Side-chain edits in a nanobody directed at an RWD domain-containing protein

The target was an RWD domain-containing protein from flowering plants (Mesangiospermae), or possibly one domain of it: MIDYAQEQEMEIEALQAILMDEFEEIDASDSGLNTSNRCFQITISPQEEDDEETSKVLLALVFAHTEKYPDEPPLLHVKSLKGISLEHLQALKQKLEEEASENLGMAMIYTLISSAKEWLDETFRQVVVEEVVETTKDDVR

The starting binder was a nanobody (VHH): EVQLVESGGGLVQTGDSLRLSCAASGSTSGFSAMAWFRQAPGKQRELVARVFNNRPTYYADFAKVRFTISRDTAKQTVYLQMSSLRPEDTAVYYCAVQDLLLNYWGQGTQVTVSS

Structure prediction before any mutation:
Amino acid sequence: MIDYAQEQEMEIEALQAILMDEFEEIDASDSGLNTSNRCFQITISPQEEDDEETSKVLLALVFAHTEKYPDEPPLLHVKSLKGISLEHLQALKQKLEEEASENLGMAMIYTLISSAKEWLDETFRQVVVEEVVETTKDDVR
Amino acid sequence: EVQLVESGGGLVQTGDSLRLSCAASGSTSGFSAMAWFRQAPGKQRELVARVFNNRPTYYADFAKVRFTISRDTAKQTVYLQMSSLRPEDTAVYYCAVQDLLLNYWGQGTQVTVSS
């Protein structure tokens, strides 16, 4: 039988060690999750940035473990800290929930963080294209 | 960059044995966990066995007596020795590994146990 609490605690400790100040425990009332479990927030940018000032977008990924995590998915919430539309947040949340379902049985939070970071990079990297709008008068005849 | 290659599946008879192998490559620090899962048609994927660097090996109840997980650290390979196979063991068996907290899954190998 899997000791869910032990696996969950080991994951939290590993995340704290790797993410340091980008990873923080938050009050459940601030989490956007309907849970009494411990809640955590990760600040994610699209690439390794020198600091937050240089990033055009900034994401907060919030999670809490469920009782039988990782055999059940975690609770997830995403919010924009900078520059991310509601439509993009909804797309990202759906992507992460699908990926959580694909990772059942293995501790998955860092996998989800990595996926969100890659998604931000891809989604916001093609920022500037010279908009070439050729106004063609299509002949209505 | 982690690559997983599973092998050893096939069609066998009730009572037979099989040994599944999963060769993993691309890790710079070695894998902290390696595991076998299985998924029968129409069912959720379930853990069979998991081996850790720093914890005791873990087996699902159905696997405790009949299956043995092991690994060769030098080859970065995990094995599942299955004995006394039964029709209910029919499933796709997946290798999974964790490297630097990231999960990697194999494509799966089919095991079919006929009556």

The site comprised the target's N-terminus, the helical residues from Glu7 to Ile18, and the stretch from Glu102 to Ser114, where a loop joined two helices. All structures and binding outcomes were computed predictions, and none came from experiment. Residues are numbered sequentially along each chain, not by an antibody scheme.

In the binder's framework, Phe37 lay against target Gly105 and Met106, Arg45 hydrogen-bonded to the backbone of target Glu102, and Trp105 met target Asn103 and Met106. The binder's CDR2 loop faced the N-terminal region, while CDR3 reached from the target's loop to Ala14, Ile18 and Tyr110. Each trial was compared with the parent sequence, the best design up to that point.

Trial 1 changed binder Ala33 to Leu and gave a better predicted binder. This CDR1 alanine had made no steady contact, whereas leucine just reached target Met106. The longer nonpolar side chain may have helped shelter the methionine, although the contact was marginal. The edit was carried forward.

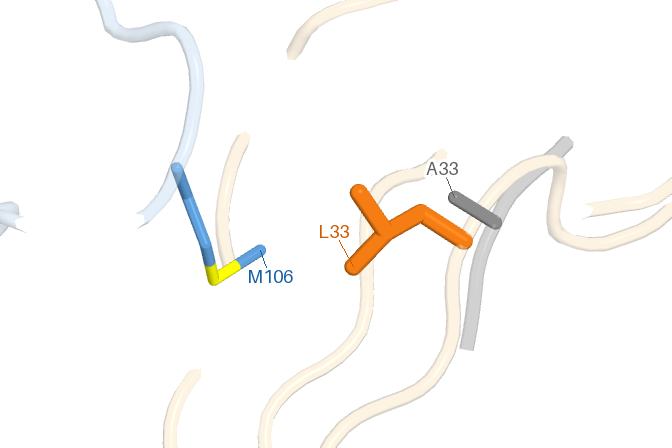
Ala33 to Leu beside target Met106, with the old side chain gray, the new one orange and the target blue. These views use one predicted model apiece and draw its polar contacts as dashes; only those that persist from model to model count as bonds in the text.

Trial 2 combined binder Ser32 to Arg with Tyr58 to His, and the result was a poorer predicted binder. In CDR1, Arg32 grazed target Met10, where serine had had no steady partner. In CDR2, histidine rested on target Met1 and Ile2 as tyrosine had. Its smaller, more polar ring may have suited them less, but the trial did not separate the edits.

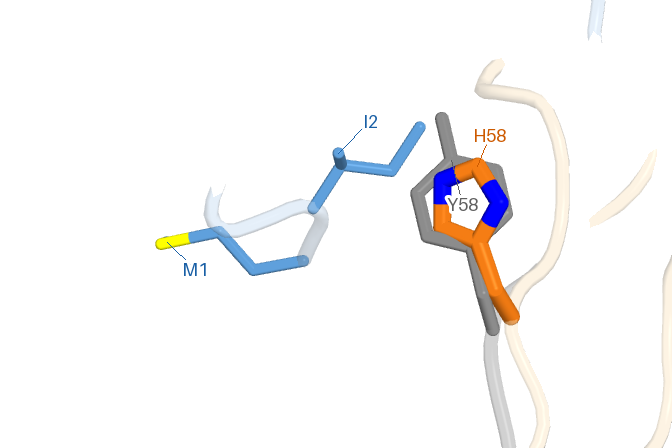
Tyr58 to His with target Met1 and Ile2.

In trial 3, binder Arg50 to Pro and Leu102 to Met produced a far poorer predicted binder. Arg50, in CDR2, had formed a salt bridge with target Glu7, and Leu102, in CDR3, had leaned on target Tyr110. The variant could not be placed reliably. Proline cannot pair with a carboxylate and can distort a strand, which made it the likelier cause.

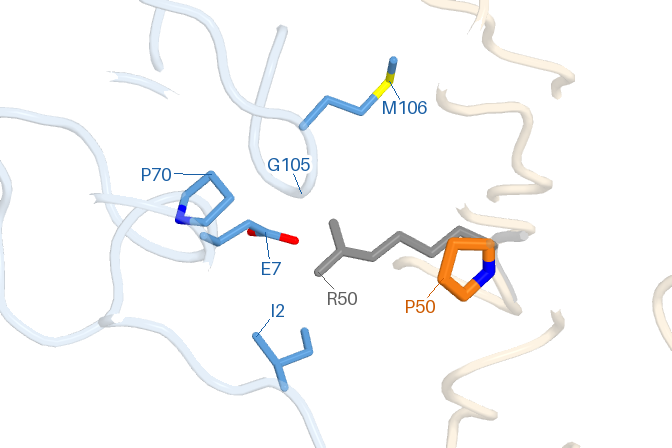
Arg50 to Pro, overlaid on the earlier pose, with target Glu7, Gly105 and Met106.

Trial 4 paired binder Arg50 to Pro with Leu101 to Phe and also gave a far poorer predicted binder. Leu101, in CDR3, had touched target Ala14, Ile18 and Tyr110, but no dependable arrangement emerged for the variant. The shared edit again cast suspicion on proline, though it was never tried alone.

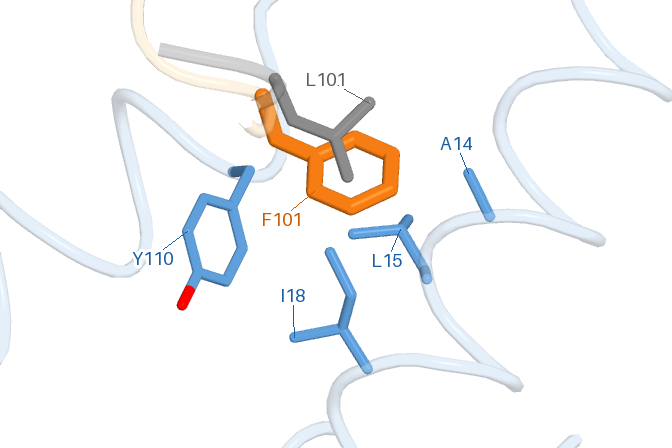
Leu101 to Phe, overlaid on the earlier pose, with target Ala14, Ile18 and Tyr110.

Binder Leu102 to Ile, in trial 5, made a poorer predicted binder. Both isomers lay against target Tyr110, so the contacts did not explain the difference. Branching closer to the backbone may have fitted less comfortably.

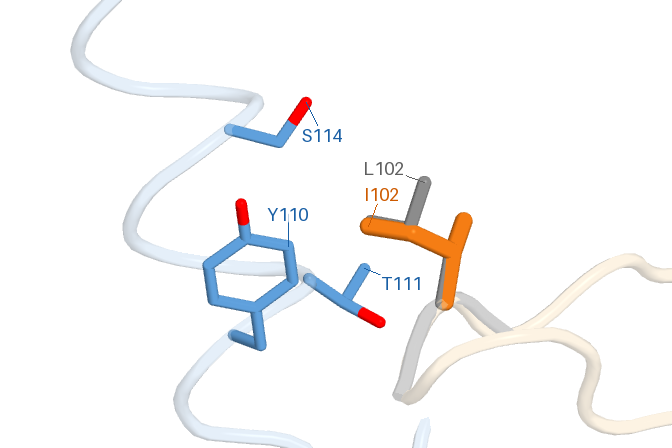
Leu102 to Ile with target Tyr110, Thr111 and Ser114.

Trial 6 changed binder Leu102 to Trp and Asn103 to Tyr, yielding a far poorer predicted binder. The binder's Asn103, in CDR3, had touched target Met106 and hydrogen-bonded to target Asn103 and the Ala107 backbone, while its own backbone bonded to target Thr111. The variant's position was uncertain. Two bulky rings probably could not fit this closely organized patch.

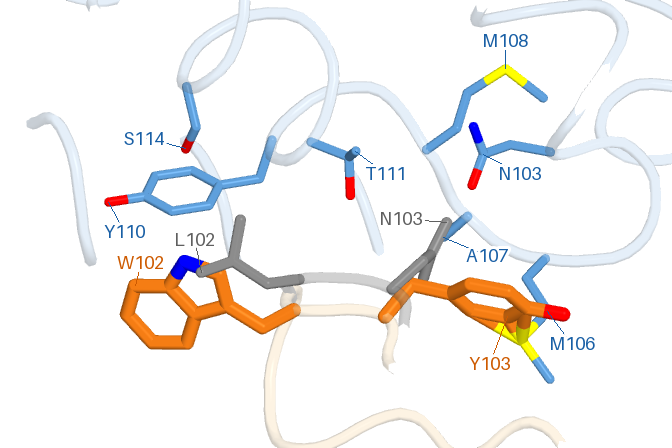
Leu102 to Trp and Asn103 to Tyr with target Asn103, Met106, Ala107 and Tyr110.

With binder Leu101 to Ser, trial 7 gave a comparable predicted binder. Serine still touched target Tyr110 but no longer reached Ala14 or Ile18, suggesting that those nonpolar contacts had contributed little. The parent sequence kept leucine.

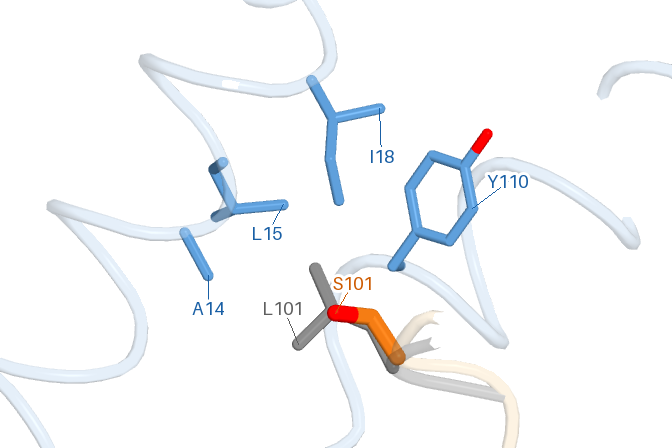
Leu101 to Ser with target Ala14, Ile18 and Tyr110.

Trial 8, binder Leu102 to Gln, led to a poorer predicted binder. Contact with target Tyr110 gave way to a hydrogen bond with target Ser114. A polar group must shed water to form such a bond, and the net gain probably did not repay the lost nonpolar packing.

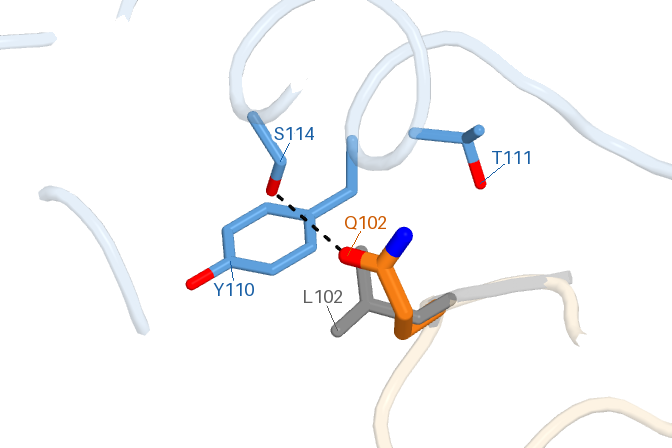
Leu102 to Gln with target Tyr110 and Ser114.

In trial 9, binder Asn103 to Met made a far poorer predicted binder. No reliable complex was obtained. Methionine lacks the amide through which asparagine had engaged target Asn103 and the Ala107 backbone, and added hydrophobicity near target Met106 was apparently no substitute.

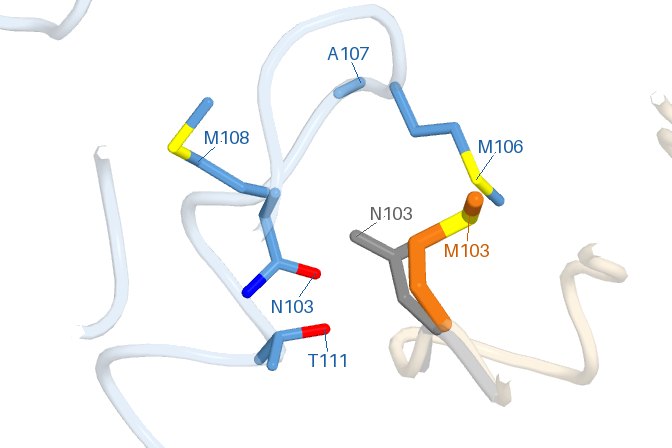
Binder Asn103 to Met, overlaid on the earlier pose, with target Asn103, Met106 and Ala107.

Trial 10 changed binder Asn103 to Ala, and this too was a far poorer predicted binder, with no trustworthy placement. Alanine is too small to crowd its neighbors, so loss of the amide's hydrogen bonds was the simplest explanation common to all the replacements here.

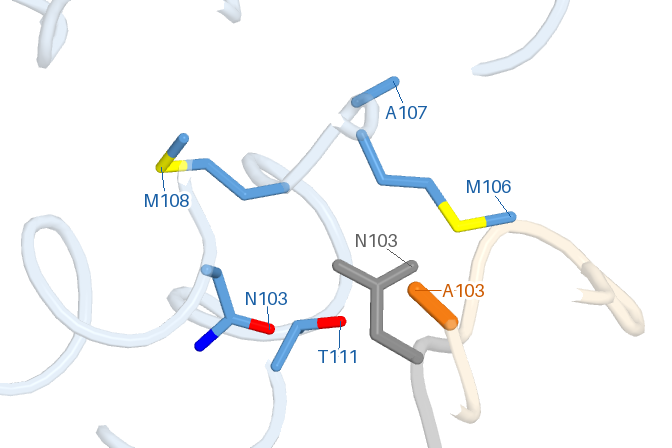
Binder Asn103 to Ala with target Asn103, Ala107 and Thr111.

Binder Leu102 to Phe gave a far poorer predicted binder in trial 11. The ring still met target Tyr110, but other contacts changed. Binder Arg50 traded its salt bridge with target Glu7 for one with Asp71, binder Phe37 left target Gly105, and binder Tyr58 left target Met1. The larger side chain seemed to have disturbed distant parts of the interface, and new contacts, such as binder Leu101 with target Glu11, did not compensate.

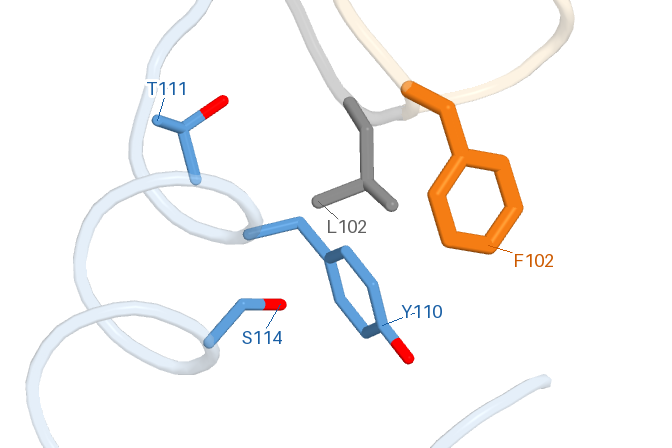
Leu102 to Phe with target Tyr110, Thr111 and Ser114.

Trial 12 joined binder Arg55 to Ser with Leu100 to Val and produced a poorer predicted binder. In CDR2, Arg55 had lain along target Met10, whereas serine only brushed target Gln6. In CDR3, position 100 exchanged a glancing contact with target Tyr110 for one with Ala14. The whole binder shifted, losing the hydrogen bond between the two chains' Asn103 residues. Either shortened side chain could have allowed the movement.

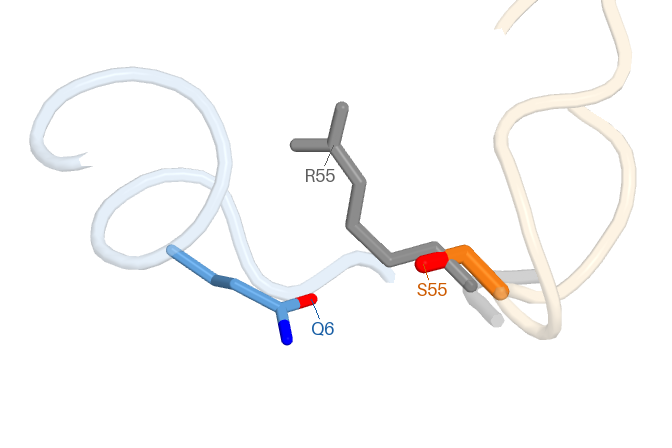
Arg55 to Ser with target Gln6, the old binder overlaid on the new pose.

In trial 13, binder Leu101 to Tyr resulted in a poorer predicted binder. Tyrosine kept target Ala14 and Tyr110, lost Ile18 and gained Ala107. Since serine had lost Ile18 without penalty, the ring's bulk was the more plausible fault.

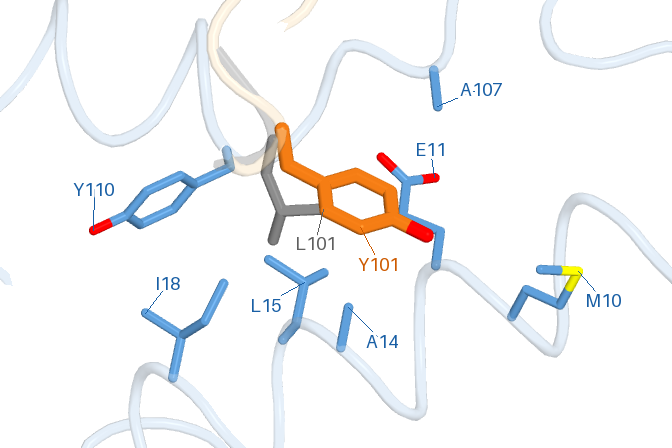
Leu101 to Tyr with target Ala14, Ile18, Ala107 and Tyr110.

Trial 14 changed binder Arg55 to Phe and gave a poorer predicted binder. Both side chains rested against target Met10, so the contacts offered no clear reason. Arginine's flexibility, or its positive charge near an acidic helix, may have mattered.

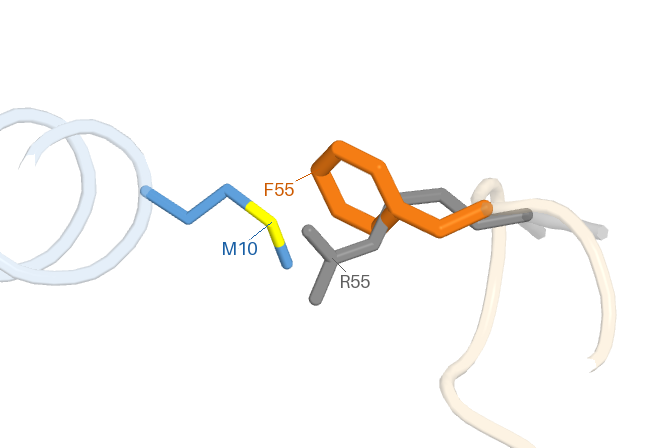
Arg55 to Phe with target Met10, the old binder overlaid on the new pose.

Trial 15 combined binder Phe31 to Ile with Leu100 to Phe, and the variant was a better predicted binder. Position 31, in CDR1, had no steady target contact before or after, and position 100 only skimmed target Tyr110 in both forms. The contacts did not explain the gain, which might have reflected packing within the binder's loops. Neither edit could be credited alone, and both entered the parent sequence.

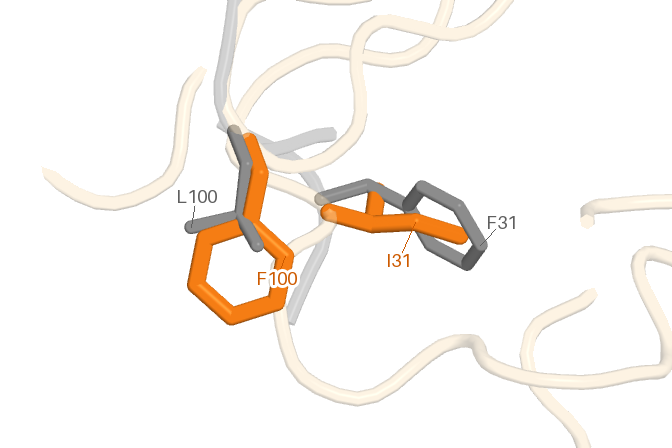
Phe31 to Ile and Leu100 to Phe, with no target residue close enough to draw.

Trial 16 applied binder Ser32 to Arg and Tyr58 to His to the new parent sequence, giving a far poorer predicted binder. Arg32 again grazed target Met10, but His58 now held target Ile2 without Met1, and binder Phe100 gained contact with target Ile18. The heavier penalty than in trial 2 suggested that the cost depended on neighboring residues.

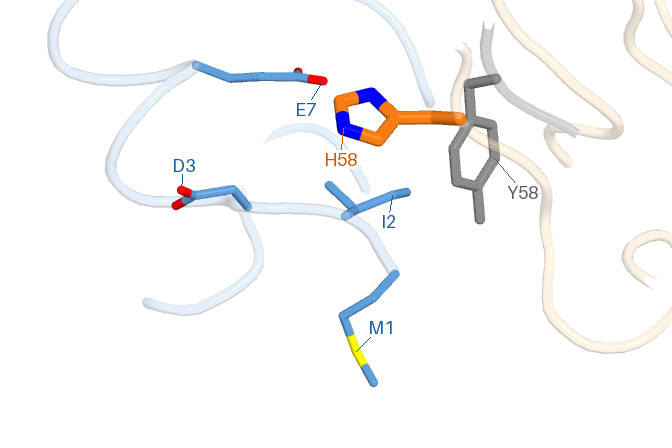
Tyr58 to His with target Met1, Ile2, Asp3 and Glu7.

Binder Pro56 to Ser, in trial 17, made a poorer predicted binder. Neither residue steadily touched the target, although binder Arg50 regained a hydrogen bond to the target's Gly105 backbone that had been present in the starting design. Proline's rigidity may have helped hold CDR2 in shape.

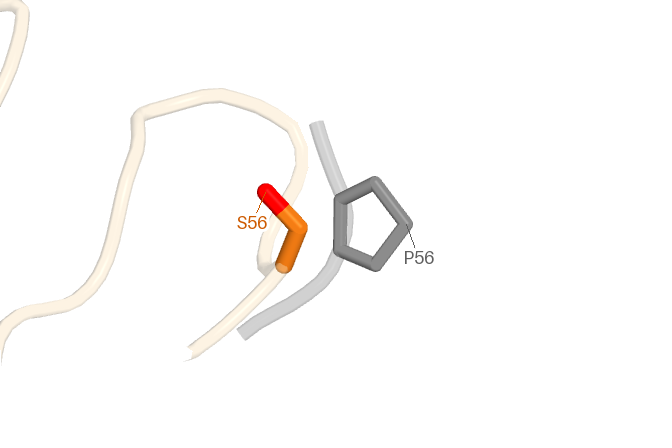
Pro56 to Ser, with no target residue close enough to draw.

Trial 18 changed binder Ser32 to Arg alone and yielded a far poorer predicted binder. A large loss therefore did not require the edit at position 58. Neither serine nor arginine made steady target contact, leaving the cause unclear, though a long, charged side chain might have unsettled the binder's loops.

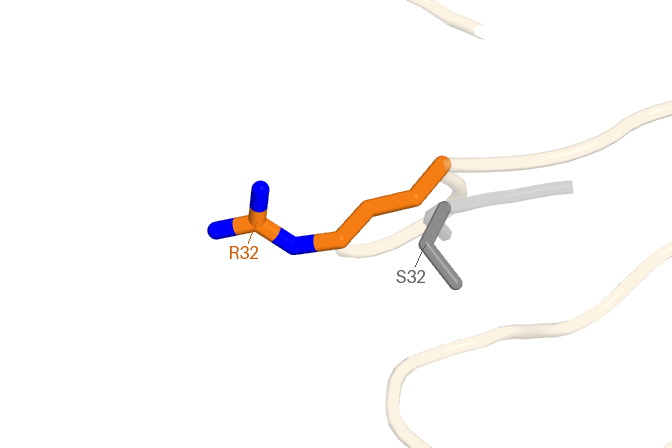
Ser32 to Arg, with no target residue close enough to draw.

The best design overall came from trial 15 and carried Phe31 to Ile, Ala33 to Leu and Leu100 to Phe. It was a better predicted binder than the start, with a confidently modelled interface: EVQLVESGGGLVQTGDSLRLSCAASGSTSGISLMAWFRQAPGKQRELVARVFNNRPTYYADFAKVRFTISRDTAKQTVYLQMSSLRPEDTAVYYCAVQDFLLNYWGQGTQVTVSS

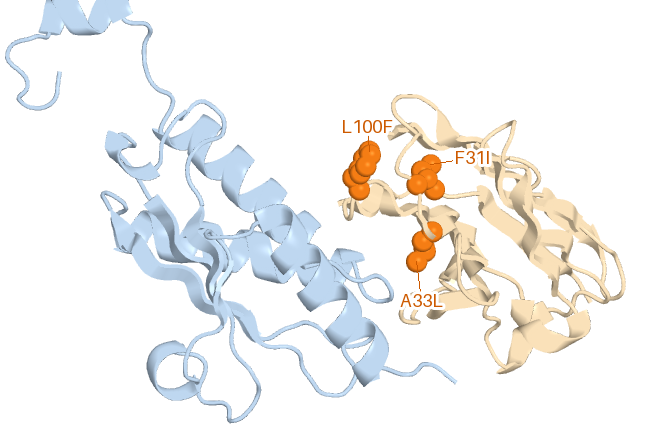
The final complex, with the target pale blue, the binder pale orange and side chains that differ from the start as orange spheres.

The predictions favored a binder that preserved the central contacts and changed only at their margins, with Leu33 and the pairing of Ile31 with Phe100. The clearest preferences were asparagine at binder position 103, bonding to target Asn103 and the Ala107 backbone, and leucine at 102 against target Tyr110. Arginine was preferred at 55 beside target Met10 and, on less direct evidence, at 50 opposite target Glu7. Binder Phe37, Arg45, Gln98 and Trp105 also lined the interface but were never varied, and Tyr58 was never varied alone. Position 101 accepted leucine or serine. The predictions disfavored losing the amide at 103, a ring, polar group or early branch at 102, tyrosine at 101, arginine at 32, serine in place of Pro56, and probably proline at 50.